# Substitutions in a nanobody modelled against a bacterial DUF2493 domain protein

The surface covered by the nanobody comprised a short β-strand, the loop following it and a neighbouring helical face of the target, a bacterial DUF2493 domain protein. All structures and binding outcomes described here were computed, and none was measured.

Target sequence: MIRCIVAGGRDFDDWPLMKRKLDAIFANQEMVEIVSGGAAGADSLGERYAEERSWPIRRFPADWQNLGQRAGPLRNAQMAAYATHLVAFPGGKGTADMLRQARERGLTIRQIRRSSSTT

Starting nanobody sequence: QVQLQESGGGLVQAGGSLRLSCAASRSISDFLFVNWYRQPPGMQRELVATIINDGETLYADSVKGRFTISRDRARNTVYLQMNSLKPEDTGVYYCNAGSPNRRSPEFDNYWGQGTQVTVSS

Residues are numbered sequentially along each chain, without an antibody numbering scheme. In the starting model, the binder's CDR3 lay along target strand residues I57 to F60, while CDR1 met target F60, Q78 and Y82. CDR2 and the adjacent framework covered the helical face, including target L67, L74, A77, A81 and R105. A script chose the substitutions, and each round was built on and compared with the running best.

## Round 1: L32P and E106D

With L32P in CDR1 and E106D in CDR3, predicted affinity fell sharply. Binder L32 had rested against target F60 and Y82, while binder E106 had formed a salt bridge with target R59 and a backbone hydrogen bond to R58. The variant could not be placed reliably on the target. Proline may have distorted CDR1, or the shorter aspartate may have missed the arginine. The starting design was kept.

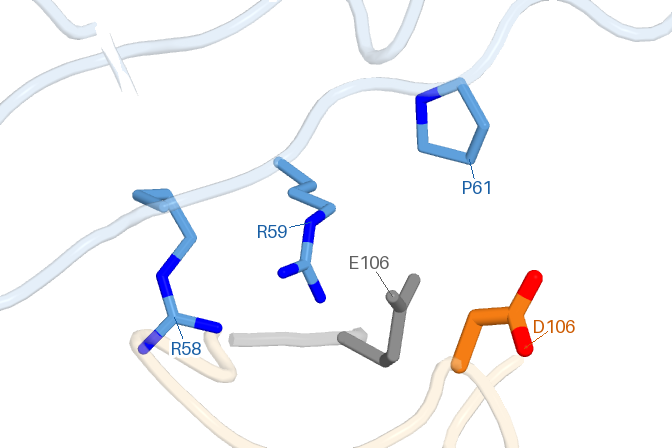
E106D near target R58, R59 and P61, with the variant overlaid on the earlier pose (old side chain gray, new side chain orange, target residues blue). Throughout, dashed lines are the polar contacts of just the one model drawn; the text counts only contacts that most of the models share.

## Round 2: P105Y and F107M

The CDR3 pair P105Y and F107M sent computed binding far down and was discarded. Binder P105 had packed against target I57 and R59 and made backbone hydrogen bonds with R58 and R59, and binder F107 had lain against R58 and F60. No dependable binding mode emerged. Exchanging two rings for more mobile side chains may have loosened the loop, though neither change could be blamed individually.

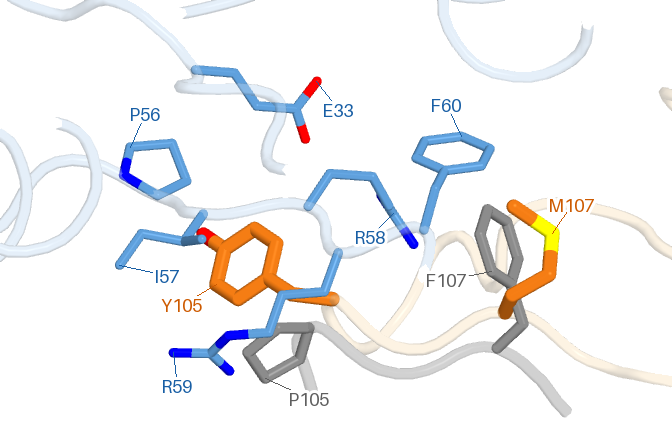
P105Y and F107M beside target E33 and P56 to F60.

## Round 3: P105S

P105S alone lowered predicted affinity. Serine still touched target I57 but lost proline's packing on R59 and its hydrogen bonds along the strand. Binder Y37 also lost contact with target L67. Because proline restricts backbone rotation, it probably held CDR3 in a shape suited to pairing with the strand. P105 was retained.

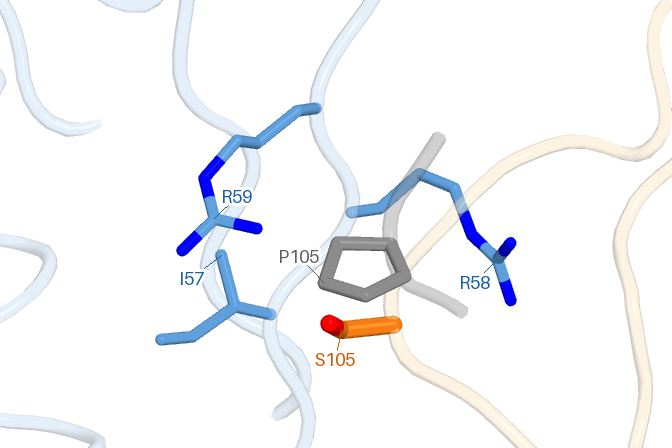
P105S beside target I57, R58 and R59.

## Round 4: N35D

Computed binding dropped steeply with N35D in CDR1. Binder N35 had only grazed target Q78, yet the aspartate variant had no well-defined placement. So slight a contact hardly explained the loss, although a charge in a sheltered position could have been costly to strip of water. The starting design remained the running best.

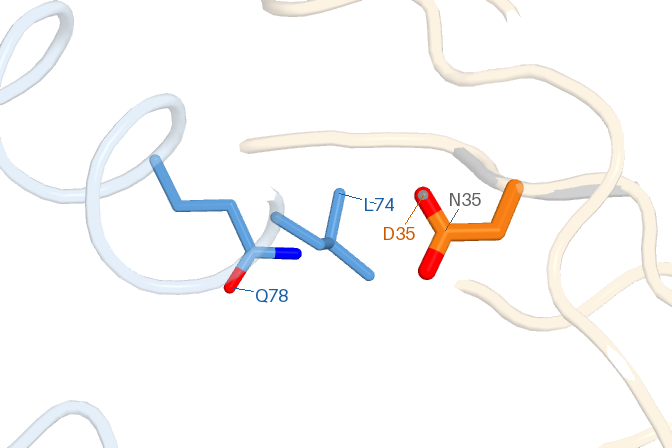
N35D near target L74 and Q78, overlaid on the earlier pose.

## Round 5: I52L

I52L in CDR2 produced a large rise in predicted affinity. Isoleucine had packed only against target A81, whereas leucine reached A77, Q78 and A81. Binder N53 and D54 also settled against A81, and binder F107 gained contact with target P61. Leucine has the same volume as isoleucine but branches farther from the backbone, which plausibly fitted the shallow surface left by the helix's two alanines. This variant became the running best.

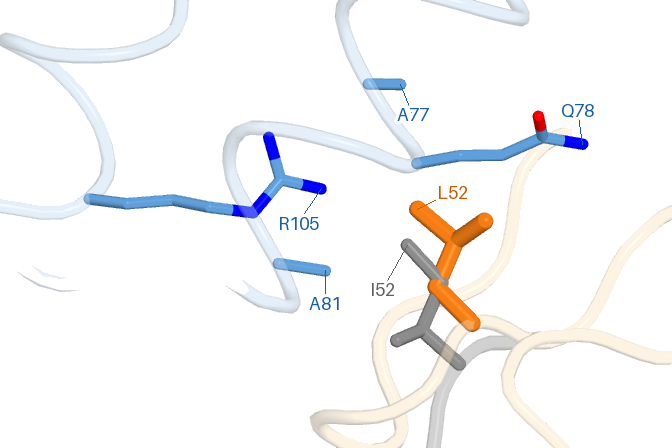
I52L among target A77, Q78, A81 and R105.

## Round 6: L52S and N53L

Combining L52S with N53L made computed binding go down markedly. Binder L52 had covered target A77, Q78 and A81, with N53 alongside on A81, and the variant's position became uncertain. A small, polar serine probably could not replace leucine's nonpolar surface, but N53L may also have contributed. Neither was kept.

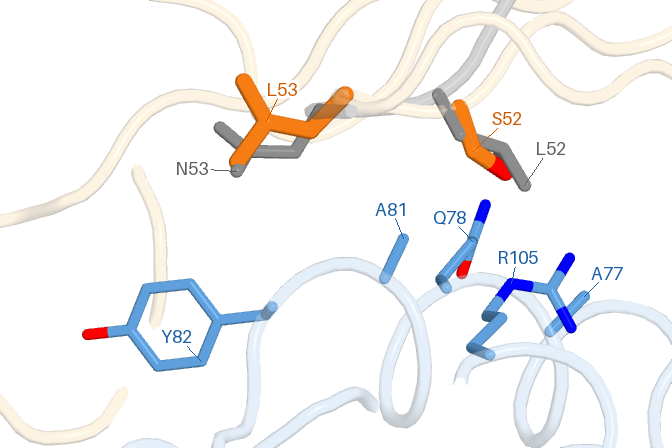
L52S and N53L near target A77, Q78, A81, Y82 and R105.

## Round 7: L52Y and P105M

Predicted affinity fell far below the running best with L52Y and P105M. These altered the binder's contacts with both the target helix at A77 to A81 and the strand at I57 to R59, and no convincing complex resulted. Tyrosine may have crowded the helix, while methionine lacked proline's backbone restraint. The pair was dropped.

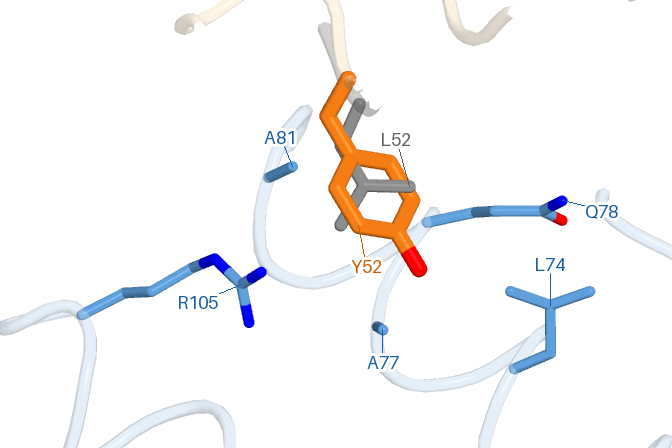
L52Y near target L74, A77, Q78, A81 and R105, overlaid on the earlier pose.

## Round 8: F33T and E56Q

F33T in CDR1 with E56Q in CDR2 caused a large fall in computed binding and was set aside. Binder F33 had packed against target Q78, whereas binder E56 only brushed target R105. The variant lacked a reliable pose. Loss of the aromatic ring seemed the likelier cause, although this round could not separate it from loss of the charge.

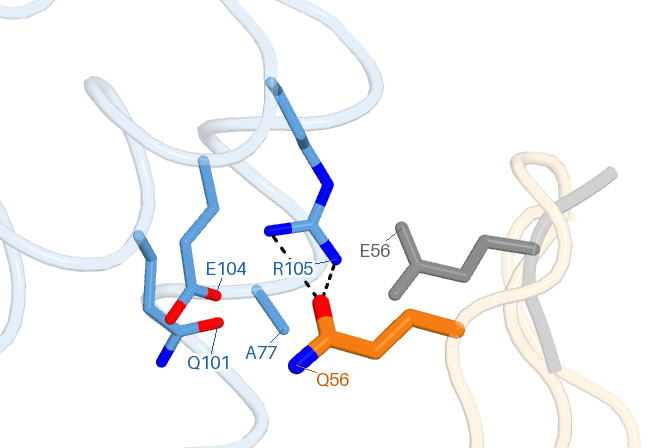
E56Q near target A77, Q101, E104 and R105.

## Round 9: N101D

After N101D in CDR3, predicted affinity was much lower. Binder N101 had made a backbone hydrogen bond to target R58, and the variant could not be positioned with confidence. An acid might seem suited to an arginine-bearing strand, but aspartate cannot donate hydrogen bonds as asparagine's amide does, which may have upset the loop. The contacts left the cause open, and N101 stayed.

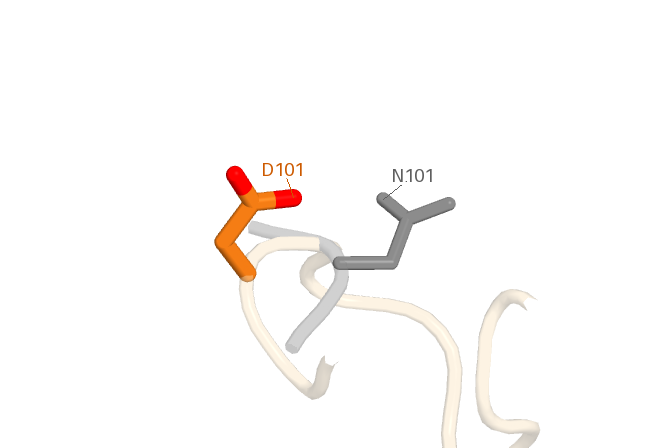
N101D overlaid on the earlier pose, with no target residue close enough to be drawn.

## Round 10: F33L and D54P

Computed binding went down with F33L in CDR1 and D54P in CDR2. Binder L33 met target W64 instead of Q78, and P54 kept neither aspartate's salt bridge to target R105 nor its packing on A81. The nanobody shifted: its L58 and F107 gained contact with target A77 and R58, respectively, while its L52 left A77 and its N53 left A81. The new contacts apparently did not offset the weakened hold on the helices, and the running best was unchanged.

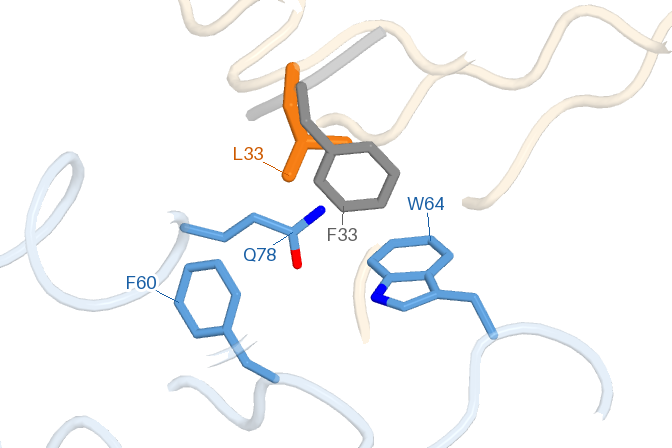
F33L near target F60, W64 and Q78.

## Round 11: V34T and E56A

V34T in CDR1 together with E56A in CDR2 raised predicted affinity. Binder position 34 had no stable target contact with either side chain, and position 56 only skimmed target R105 before and after. Binder N53 even lost its packing on target A81, so the contacts did not account for the gain. Neither substitution could be credited alone, and both entered the running best.

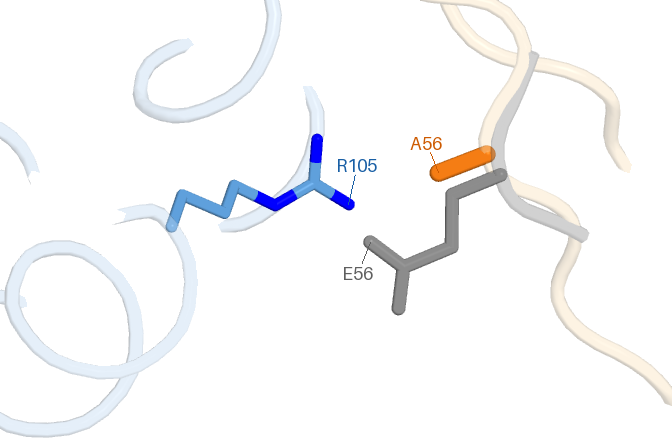
E56A beside target R105.

## Round 12: S104G

Predicted affinity declined with S104G in CDR3. Glycine preserved the backbone hydrogen bond to target R58, and binder F107 gained packing on target F60, so lost contacts were not the explanation. Glycine's flexibility may have made the loop more costly to order against the strand. Serine was retained.

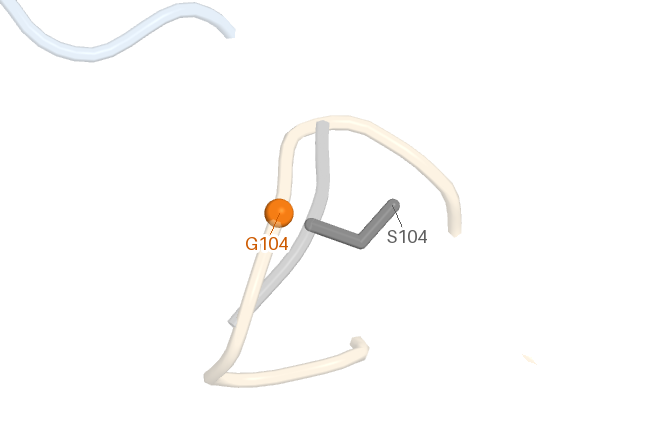
S104G, with no target residue close enough to be drawn.

## Round 13: L52F and N53D

L52F and N53D drove computed binding steeply down. Binder L52 had fitted against target A77, Q78 and A81, while N53 lay only loosely near A81 and Y82. No trustworthy arrangement was found for the variant. As with tyrosine, the ring may have been too bulky at position 52, but the added charge at 53 was an alternative explanation. Both were rejected.

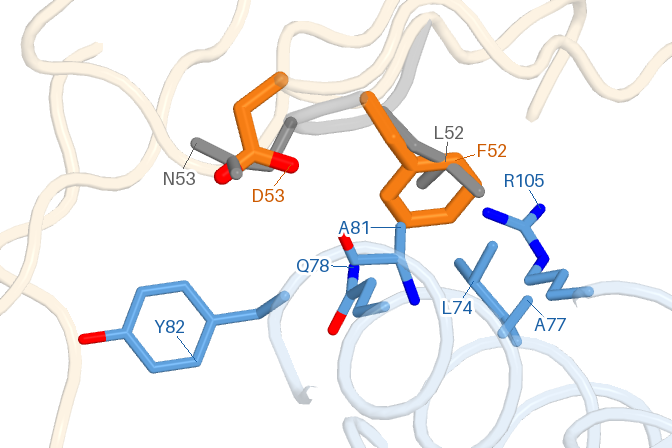
L52F and N53D near target L74, A77, Q78, A81, Y82 and R105, overlaid on the earlier pose.

## Round 14: F107L

With F107L in CDR3, predicted affinity rose. In the running best, phenylalanine had made only glancing contact with target R58 to P61, whereas leucine packed against R58, F60 and P61. Binder Y37 gained a hydrogen bond to target D63 and binder N53 returned to A81, although binder L47 lost contact with target L67. The smaller, branched side chain probably let the loop seat more closely. F107L was carried forward.

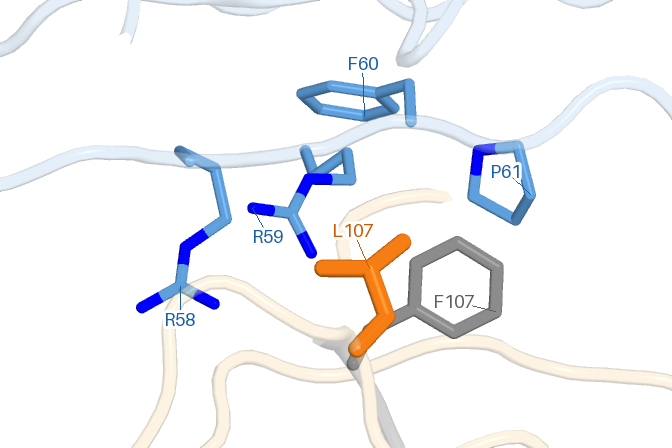
F107L against target R58, R59, F60 and P61.

## Round 15: F33T

F33T on its own brought a large drop in computed binding. Binder F33 had rested on target Q78, and with threonine the complex was no longer predicted with assurance. This suggested that a broad ring was needed to cover the glutamine, and that F33T could have sufficed for the loss in round 8. Phenylalanine stayed.

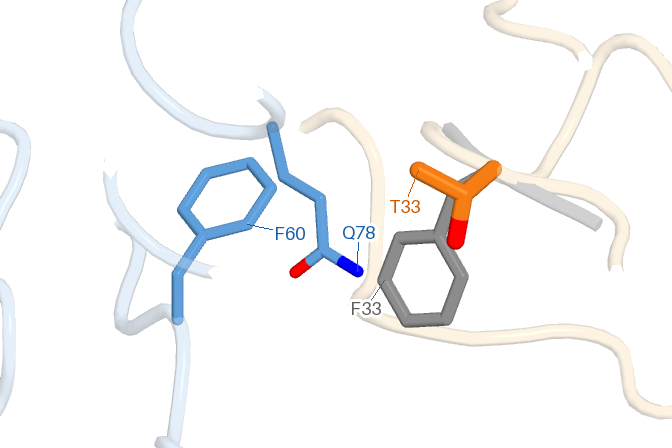
F33T near target F60 and Q78, overlaid on the earlier pose.

## Round 16: L58F

Computed binding went down with L58F in CDR2. Leucine had lightly touched target L74 and A77, and phenylalanine packed more firmly on A77. Binder L47 regained target L67, but binder N53 lost A81. The larger ring may have nudged CDR2 out of its preferred position, though the contacts were not decisive. Leucine was kept.

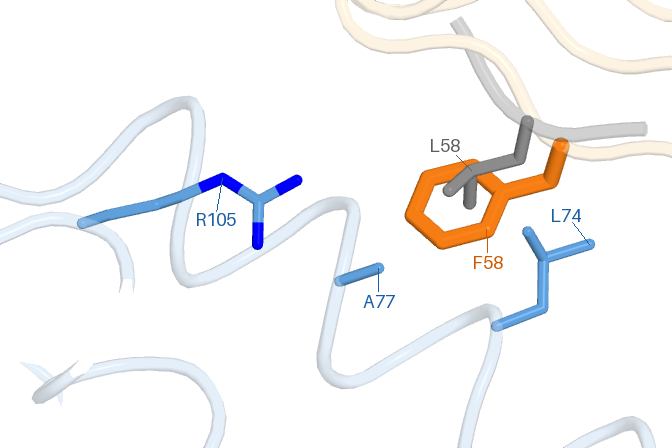
L58F near target L74, A77 and R105.

## The overall best design

The best design came from round 14 and carried V34T, I52L, E56A and F107L. Its interface was confidently modelled, and its predicted affinity was far above that of the start.

Final nanobody sequence: QVQLQESGGGLVQAGGSLRLSCAASRSISDFLFTNWYRQPPGMQRELVATILNDGATLYADSVKGRFTISRDRARNTVYLQMNSLKPEDTGVYYCNAGSPNRRSPELDNYWGQGTQVTVSS

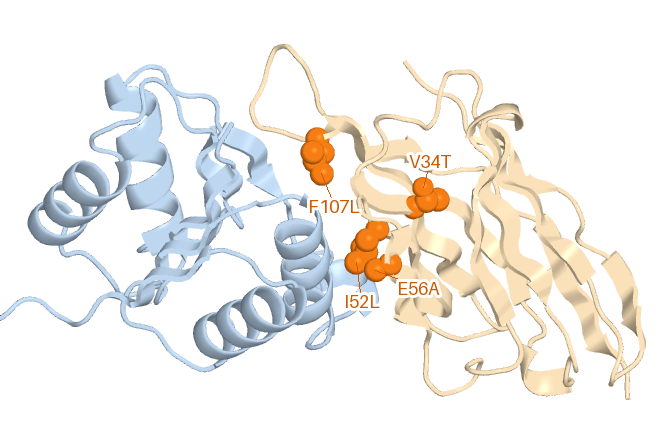
The whole final complex, with the target in pale blue, the binder in pale orange and side chains that differ from the start as orange spheres.

## What the predictions favored on this target

Along the target strand, the predictions favored a restrained CDR3, with binder N101, S104, P105 and E106 making backbone hydrogen bonds to R58, and E106 pairing with the charge of R59. Leucine at binder position 107 suited target R58, F60 and P61 better than phenylalanine did.

On the helical face, they favored leucine at binder position 52 over target A77, Q78 and A81, and phenylalanine at position 33 over Q78. The best model also placed binder L32 on target F60 and Y82, binder L47 and T50 on L74, binder Y37 at D63 and L67, and binder D54 in a salt bridge with R105. None of these supporting positions was varied alone, and T34 and A56 were favored only as a pair.

The single substitutions to avoid, by these predictions, were those that loosened CDR3 (S104G, P105S), turned an amide into an acid (N35D, N101D), shrank F33 to threonine or enlarged L58 to phenylalanine. Serine or aromatic residues at binder position 52, and proline at 32 or 54, were also disfavored, though only in paired substitutions.